# Fitting a nanobody to the strands and helices of HicB

A strand-borne tryptophan was the landmark of this site on HicB, an antitoxin from Actinomycetes. The structures and binding effects described here were all computed, and none was measured.

Target sequence: MTRHYKAEITREGRWWMIHIPELDALTQARRIDEINEMARSLIAISTGTPLAEVEVEVAGIVLPGVGDILAQAAHVEEIRHQAEEASRRAKNASEDCARALTKAGIPVRDIATLMHISPQRVSQLTASTP

Starting nanobody: QVQLVESGGGLVQAGGSLKVSCAASGRTFSDYTFAWFRQAPGKEREFVSGIGWEGFTFYADSVKGRFTISRDNTKNTVSLQMDSLKPEDTAVYYCAALDHPHIITKPLHLYDYWGQGTQVTVSS

Modelled complex:
Amino acid sequence: MTRHYKAEITREGRWWMIHIPELDALTQARRIDEINEMARSLIAISTGTPLAEVEVEVAGIVLPGVGDILAQAAHVEEIRHQAEEASRRAKNASEDCARALTKAGIPVRDIATLMHISPQRVSQLTASTP
Amino acid sequence: QVQLVESGGGLVQAGGSLKVSCAASGRTFSDYTFAWFRQAPGKEREFVSGIGWEGFTFYADSVKGRFTISRDNTKNTVSLQMDSLKPEDTAVYYCAALDHPHIITKPLHLYDYWGQGTQVTVSS
């Protein structure tokens, strides 16, 4: 049966401090990508549980003067994803619009003016046939 | 197996400094995390400081900033430099080893090897 623990991470000098409050146990890592392995090893040793049966959740990484950097990184990723989705929707809408105007017989130069893009971009959008 | 022998204890006035050392012999020194524990009269043995193979360290809050743990991997020794000593630091200091060189943990029952202890007395 897999046992789940939470790790609290802080920065002290050049070390990532890894604390498992439930076990009153501590370890350190040099690199942030070593945190999970070090935490799981600490728990396995402290509880006598096989390493394969230990799971760790990093509950937060808190830096003085900065706050919870896990939460901040997740927020940046969310915003970036939203921007990618918006870009994809705009591209699809632009293709639909340019194709509809072309089908209606509107010249490329007028489509470009209406859509606020270059005539070359209009040609690219209408050349992309589904 | 590792065998641990402490030295360097003694009597010192409050505010003074003292260095205790632990000589390790037997199996490879690099296989172990080392820690200092201390036991005051009538109290339970408590974690003071630990040090892993690559030199990372951990300190109990009561000694952080005053004590410095180090290890000399060529001489197979672990040392605890104790500065700004207080009467509350009076205790028998024990060196302990854990057969996991990259882990420091406070529970004393996880440490398999122990020295005999060295007395540190801090007078008012």
């Amino acid at each position: 049966m897999t046992r789940h623990y939470k790790a609290e991470i802080t920065r002290e000098g050049r070390w990532w401090m890894i604390h498992i409050p439930e076990l009153d146990a501590l370890t350190q890592a040099r690199r942030i990508d070593e945190i999970n392995e070090m935490a799981r090893s600490l728990i396995a040793i402290s509880t006598g549980t096989p390493l394969a049966e230990v799971e760790v959740e990093v509950a937060g990484i808190v830096l003085p003067g900065v706050g919870d950097i896990l939460a901040q990184a997740a927020h940046v990723e969310e915003i970036r994803h939203q921007a990618e989705e918006a870009s994809r929707r705009a591209k699809n809408a632009s293709e639909d619009c340019a194709r509809a105007l072309t089908k209606a017989g509107i010249p490329v130069r007028d489509i470009a003016t209406l859509m606020h893009i270059s005539p070359q971009r209009v040609s690219q959008l209408t050349a992309s046939t589904p | 197996q590792v065998q641990l022998v402490e030295s360097g204890g003694g009597l010192v006035q409050a505010g003074g400094s003292l260095k205790v050392s632990c000589a390790a012999s037997g199996r490879t020194f690099s296989d172990y995390t080392f820690a200092w524990f201390r036991q005051a009269p009538g109290k339970e043995r408590e974690f003071v400081s630990g040090i892993g193979w690559e030199g990372f360290t951990f300190y109990a809050d009561s000694v952080k900033g005053r004590f410095t743990i180090s290890r000399d991997n060529t001489k197979n020794t672990v040392s605890l430099q104790m500065d700004s000593l207080k009467p509350e630091d009076t205790a028998v200091y024990y060196c302990a080893a854990l057969d996991h060189p990259h882990i420091i943990t406070k529970p004393l029952h996880l440490y398999d090897y122990w020295g005999q202890g060295t007395q540190v007395t801090v007078s008012s």

Target residues are always marked as such, and all others belong to the binder. Each round began from the parent, meaning the best design so far.

## CDR3 and CDR2 along the target's strand

With H102->N applied, predicted binding stayed about flat. H102 had made a backbone hydrogen bond to target T27. Asparagine could in principle do likewise, but the variant's placement was too uncertain to tell. The parent stayed.

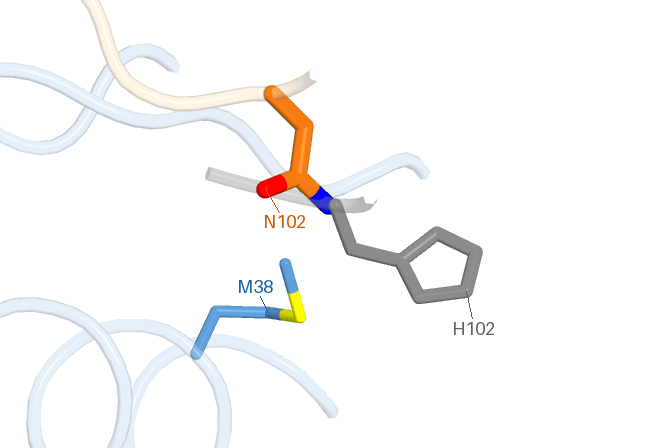
H102->N near target M38, with the old side chain gray, the new one orange and the target blue. Each close-up shows one of several predicted models, with close polar atoms joined by dashes; the text follows the consensus of the predictions, so the two can differ.

The binder bearing F58->L + K106->R was predicted to stick far better than the parent. L58 kept phenylalanine's contact with target L26, though not with target M17. K106 had only grazed target D24, whereas R106 packed against it and formed a salt bridge, plausibly because the broad guanidinium group pairs well with a carboxylate. I103 also reached target T27, and T105 hydrogen-bonded to target S46. Both mutations were carried forward and shared the credit.

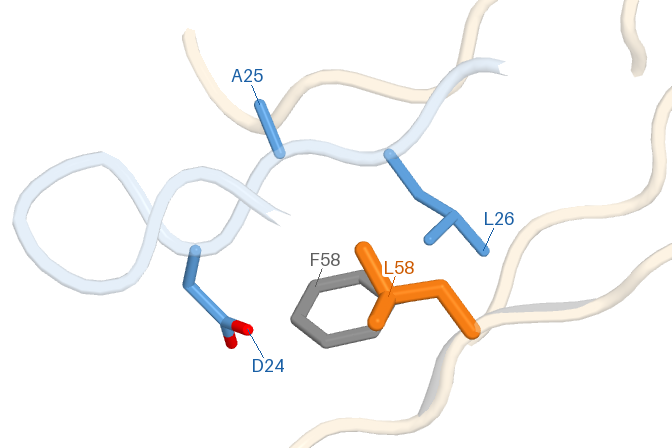
F58->L beside target D24, A25 and L26, with the old binder laid onto the new pose.

Here's what I103->N + I104->V + L110->S did: it sharply lowered predicted affinity. N103 hydrogen-bonded to target T27 and still touched target L42, but lost target I45. V104 preserved the backbone pairing with target L26, while S110 traded packing on target S46 for a hydrogen bond to the backbone of target I45. Polar contacts may have been poor substitutes for hydrophobic cover on the helix. None was kept.

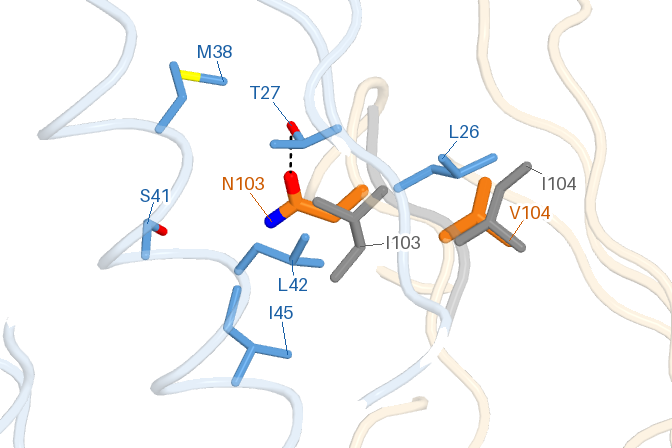
I103->N + I104->V among target L26, T27, L42 and I45.

R106->Y was likely very detrimental to binding relative to the parent, and was dropped. No reliable pose emerged, but a neutral ring could not have reproduced arginine's salt bridge with target D24, which may explain the loss.

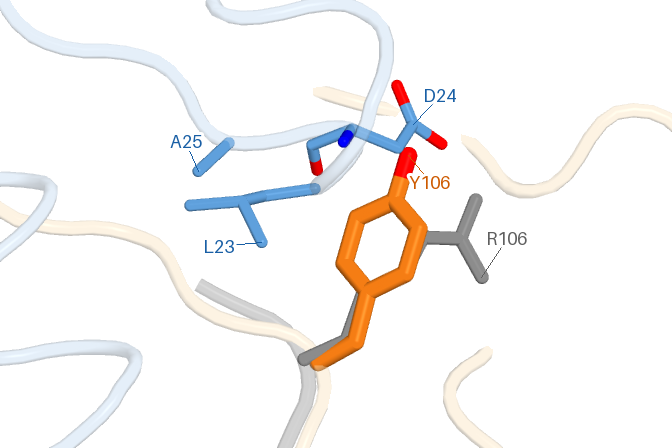
R106->Y near target L23, D24 and A25, with the variant laid onto the parent's pose.

## Around the target's W15, Q28 and S46

In terms of predicted binding, E54->D + T57->N + P107->N made the binder superior to the parent. E54 had rested against target W15 and Q28, and the shorter D54 hydrogen-bonded to the latter, while W53 gained contacts with both. N57, like threonine, only brushed target L26. Proline had skimmed target S46, but N107 packed against it and hydrogen-bonded to the backbone of target I45. These additions perhaps outweighed packing lost by H100 and I103. All three mutations went forward together.

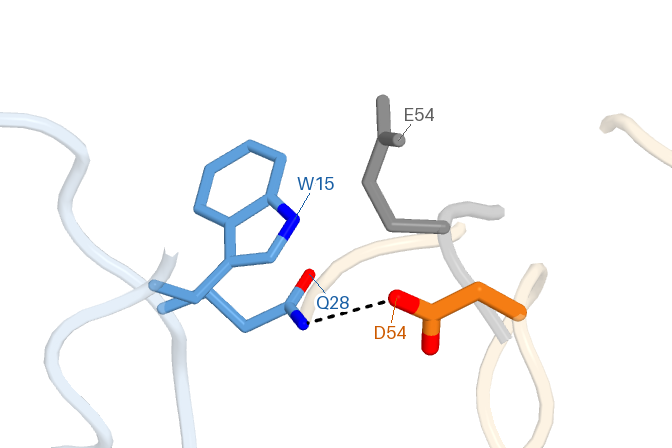
E54->D beside target W15 and Q28.

The bottom line on G52->N was much poorer predicted binding. Glycine had made no lasting contact, and asparagine scarcely reached target L26 and Q28. Meanwhile F56 came off target L26, and H102 lost its backbone hydrogen bond to target T27. The added side chain probably crowded its neighbours, and glycine stayed.

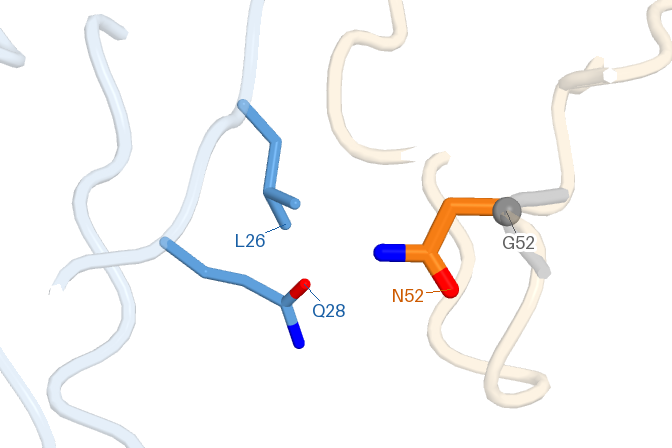
G52->N beside target L26 and Q28.

When T105->S + L108->I was applied, modelled binding held roughly level. Serine retained the hydroxyl and the hydrogen bond to target S46, suggesting that threonine's methyl mattered little. Neither residue at 108 engaged the target consistently. The parent was unchanged.

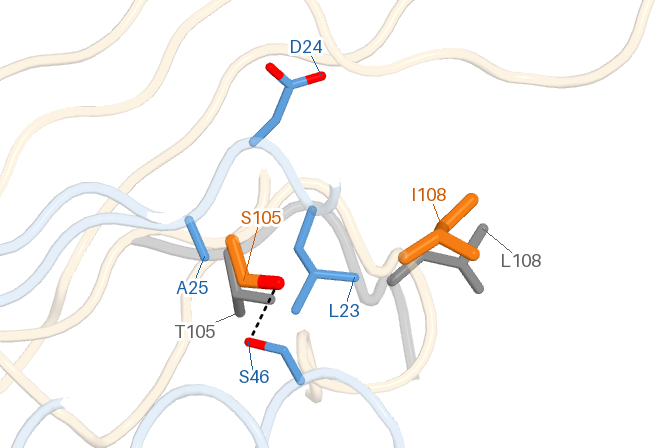
T105->S + L108->I with target L23, D24, A25 and S46.

The binder bearing W53->R + Y59->D + I104->L was expected to stick far worse than the parent, and was discarded. It could not be placed with confidence. Previously, W53 had packed on target W15 and hydrogen-bonded to target Q28, Y59 had grazed target D24, and I104 had both packed and paired backbones with target L26. Lost aromatic packing or repulsion between aspartates could have contributed, but the round did not separate them.

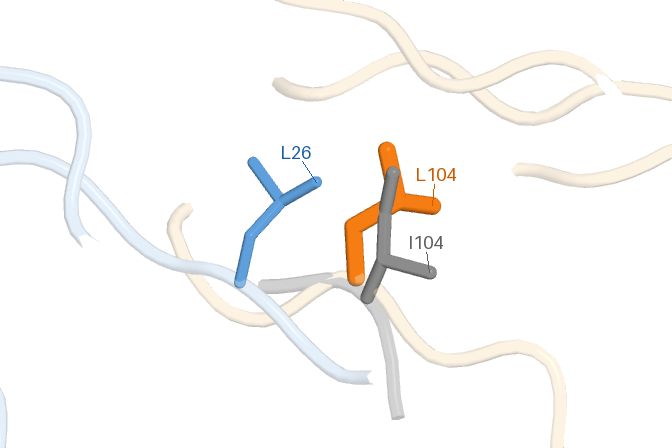
I104->L beside target L26.

## The strand face around the target's L26

Here's what L58->T + Y59->L + R106->K did: it greatly reduced computed affinity. L58 had by now covered target H19, D24, A25 and L26, of which threonine kept only the last. L59 made no persistent contact. Lysine preserved the salt bridge with target D24 but lost the backbone pairing there, along with contacts to target E22 and L23. The pose shifted, and W53 left target W15. Keeping the charge was evidently insufficient in this combination, and the parent stood.

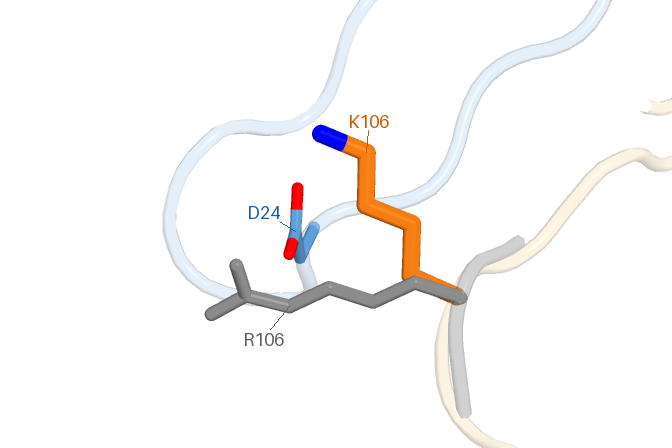
R106->K beside target D24, with the old binder laid onto the new pose.

F56->Q was likely a major setback for binding compared with the parent. The phenyl ring had lain across target M17, L26 and Q28, a largely hydrophobic patch that a flexible amide presumably covered poorly. The variant had no dependable pose and was not kept.

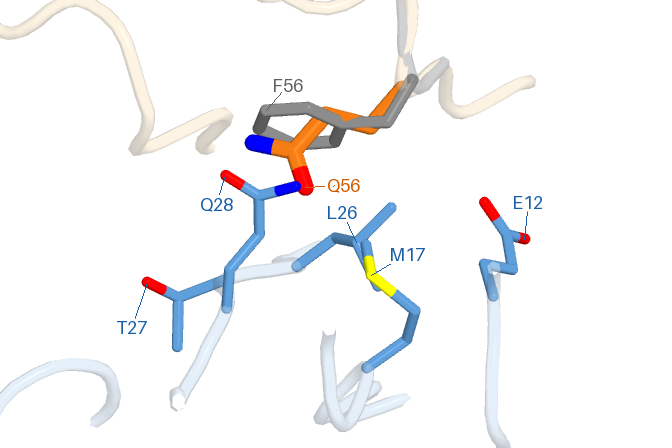
F56->Q near target M17, L26 and Q28, overlaid on the parent's pose.

For binding the target, N57->E presumably made the binder far inferior to the parent, and it was rejected. N57 had hardly touched target L26, and the variant's position was unresolved, so the contacts did not explain this result.

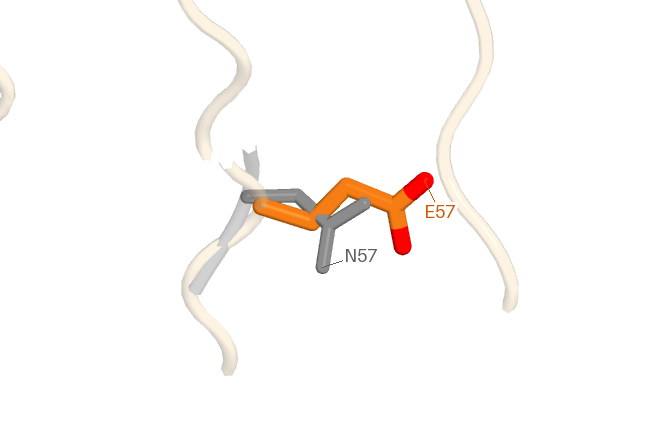
N57->E overlaid on the parent's pose, with no target residue close enough to draw.

The verdict on L58->P was far poorer modelled binding. Leucine's broad contact shrank to a glancing touch on target L26. The binder shifted, taking F47 off target D24 and W53 off target W15 and Q28, and a salt bridge from K64 to target E12 did not make up the difference. Proline may have distorted the backbone as well as removing packing. Leucine stayed.

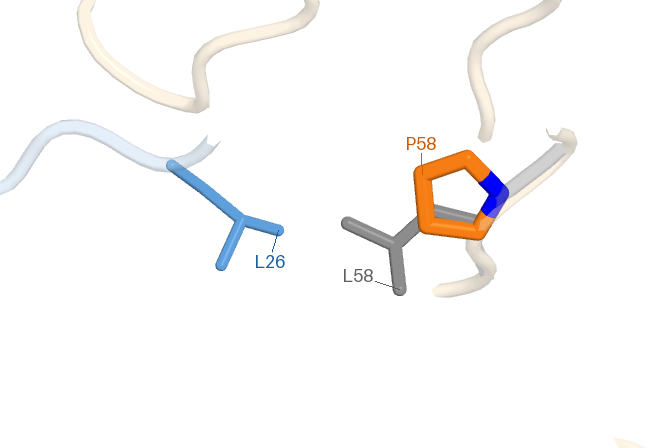
L58->P beside target L26, with the old binder laid onto the new pose.

With F56->Y + T105->A + R106->K applied, predicted binding fell steeply, and no trustworthy pose remained. Tyrosine added a hydroxyl to the ring that had covered target M17 and L26, alanine removed the hydroxyl available to target S46, and lysine replaced the arginine spanning target E22 to D24. Any of these could have hurt, and none was retained.

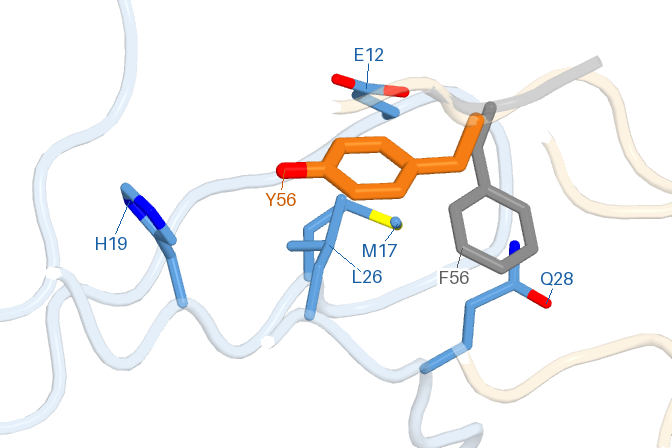
F56->Y near target M17, H19, L26 and Q28, overlaid on the parent's pose.

## The start of CDR3 and the CDR2 face

The binder bearing H100->L was predicted to stick better than the parent, and replaced it. Neither histidine nor leucine held a steady contact with the target in this background, so the contacts left the gain unexplained. An effect on the loop's own shape was one possibility.

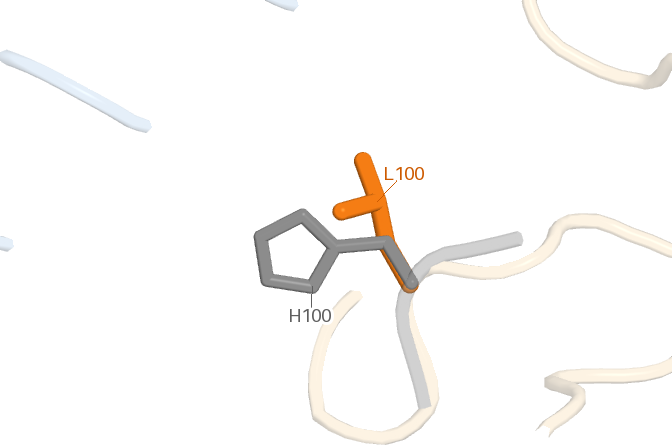
H100->L, with no target residue close enough to draw.

Here's what L58->I + H102->R + I103->R did: it cut expected affinity severely. In the parent, L58 had spread over the strand face, H102 had packed on target W15 and hydrogen-bonded to target T27 and Q28, and I103 had leaned on target L42. Two long cations may have fitted badly, as may isoleucine's branching, but without a credible pose the cause stayed open. The set was dropped.

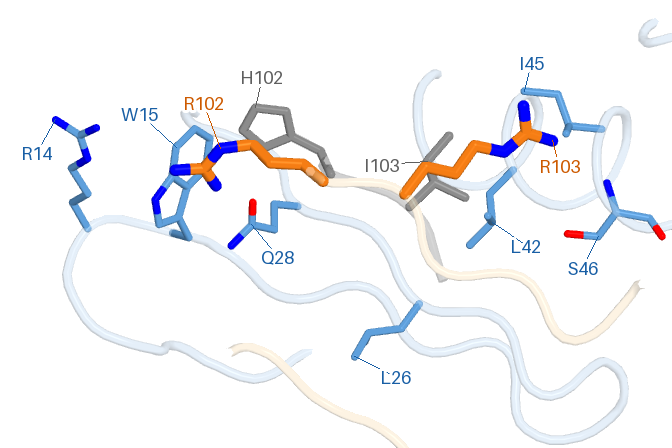
H102->R + I103->R near target W15, Q28 and L42, overlaid on the parent's pose.

F56->N was likely highly detrimental to binding relative to the parent, and was also dropped. As with glutamine, no convincing pose emerged, supporting the inference that an amide could not replace the ring over target M17, L26 and Q28.

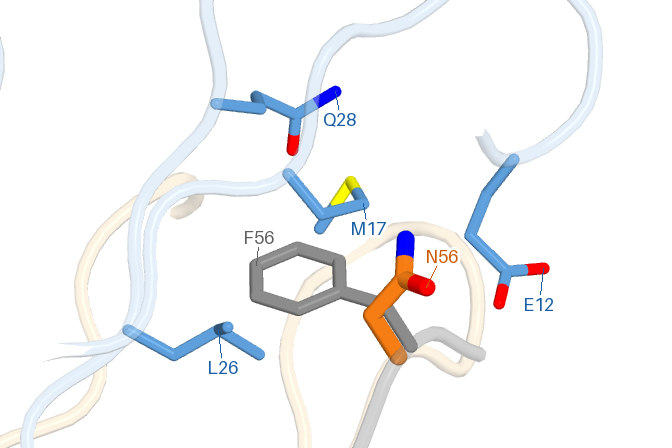
F56->N with target E12, M17, L26 and Q28.

## The whole interface

The best design carried E54->D + T57->N + F58->L + H100->L + K106->R + P107->N. It was predicted to bind far better than the starting nanobody, with moderate confidence in the modelled interface.

Final sequence: QVQLVESGGGLVQAGGSLKVSCAASGRTFSDYTFAWFRQAPGKEREFVSGIGWDGFNLYADSVKGRFTISRDNTKNTVSLQMDSLKPEDTAVYYCAALDLPHIITRNLHLYDYWGQGTQVTVSS

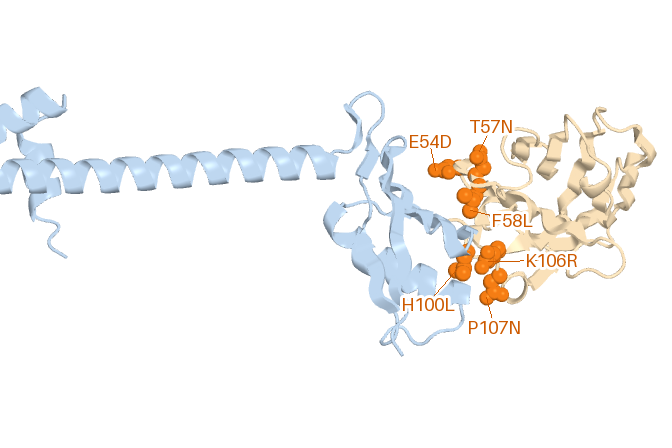
The final complex, with the target pale blue, the binder pale orange and side chains that differ from the start as orange spheres.

The predictions favored hydrophobic cover on the target's strands: W53 against target W15, F56 over target M17 and L26, and L58 across target H19 and D24 to L26. In CDR3 they favored R106 on target D24, I104 pairing backbones with target L26, and aliphatic residues at 103 and 110 against target L42 and I45. Small polar side chains completed the interface, with D54 at target Q28, and N107 and a hydroxyl at 105 meeting target S46. Leucine was preferred to histidine at 100 despite making no steady contact.

The clearest things to avoid were amides at 56, asparagine in place of G52, glutamate at 57, proline at 58 and tyrosine at 106. The predictions also leaned against polar residues at 103 and 110 and lysine at 106, though that evidence came only from combined mutations.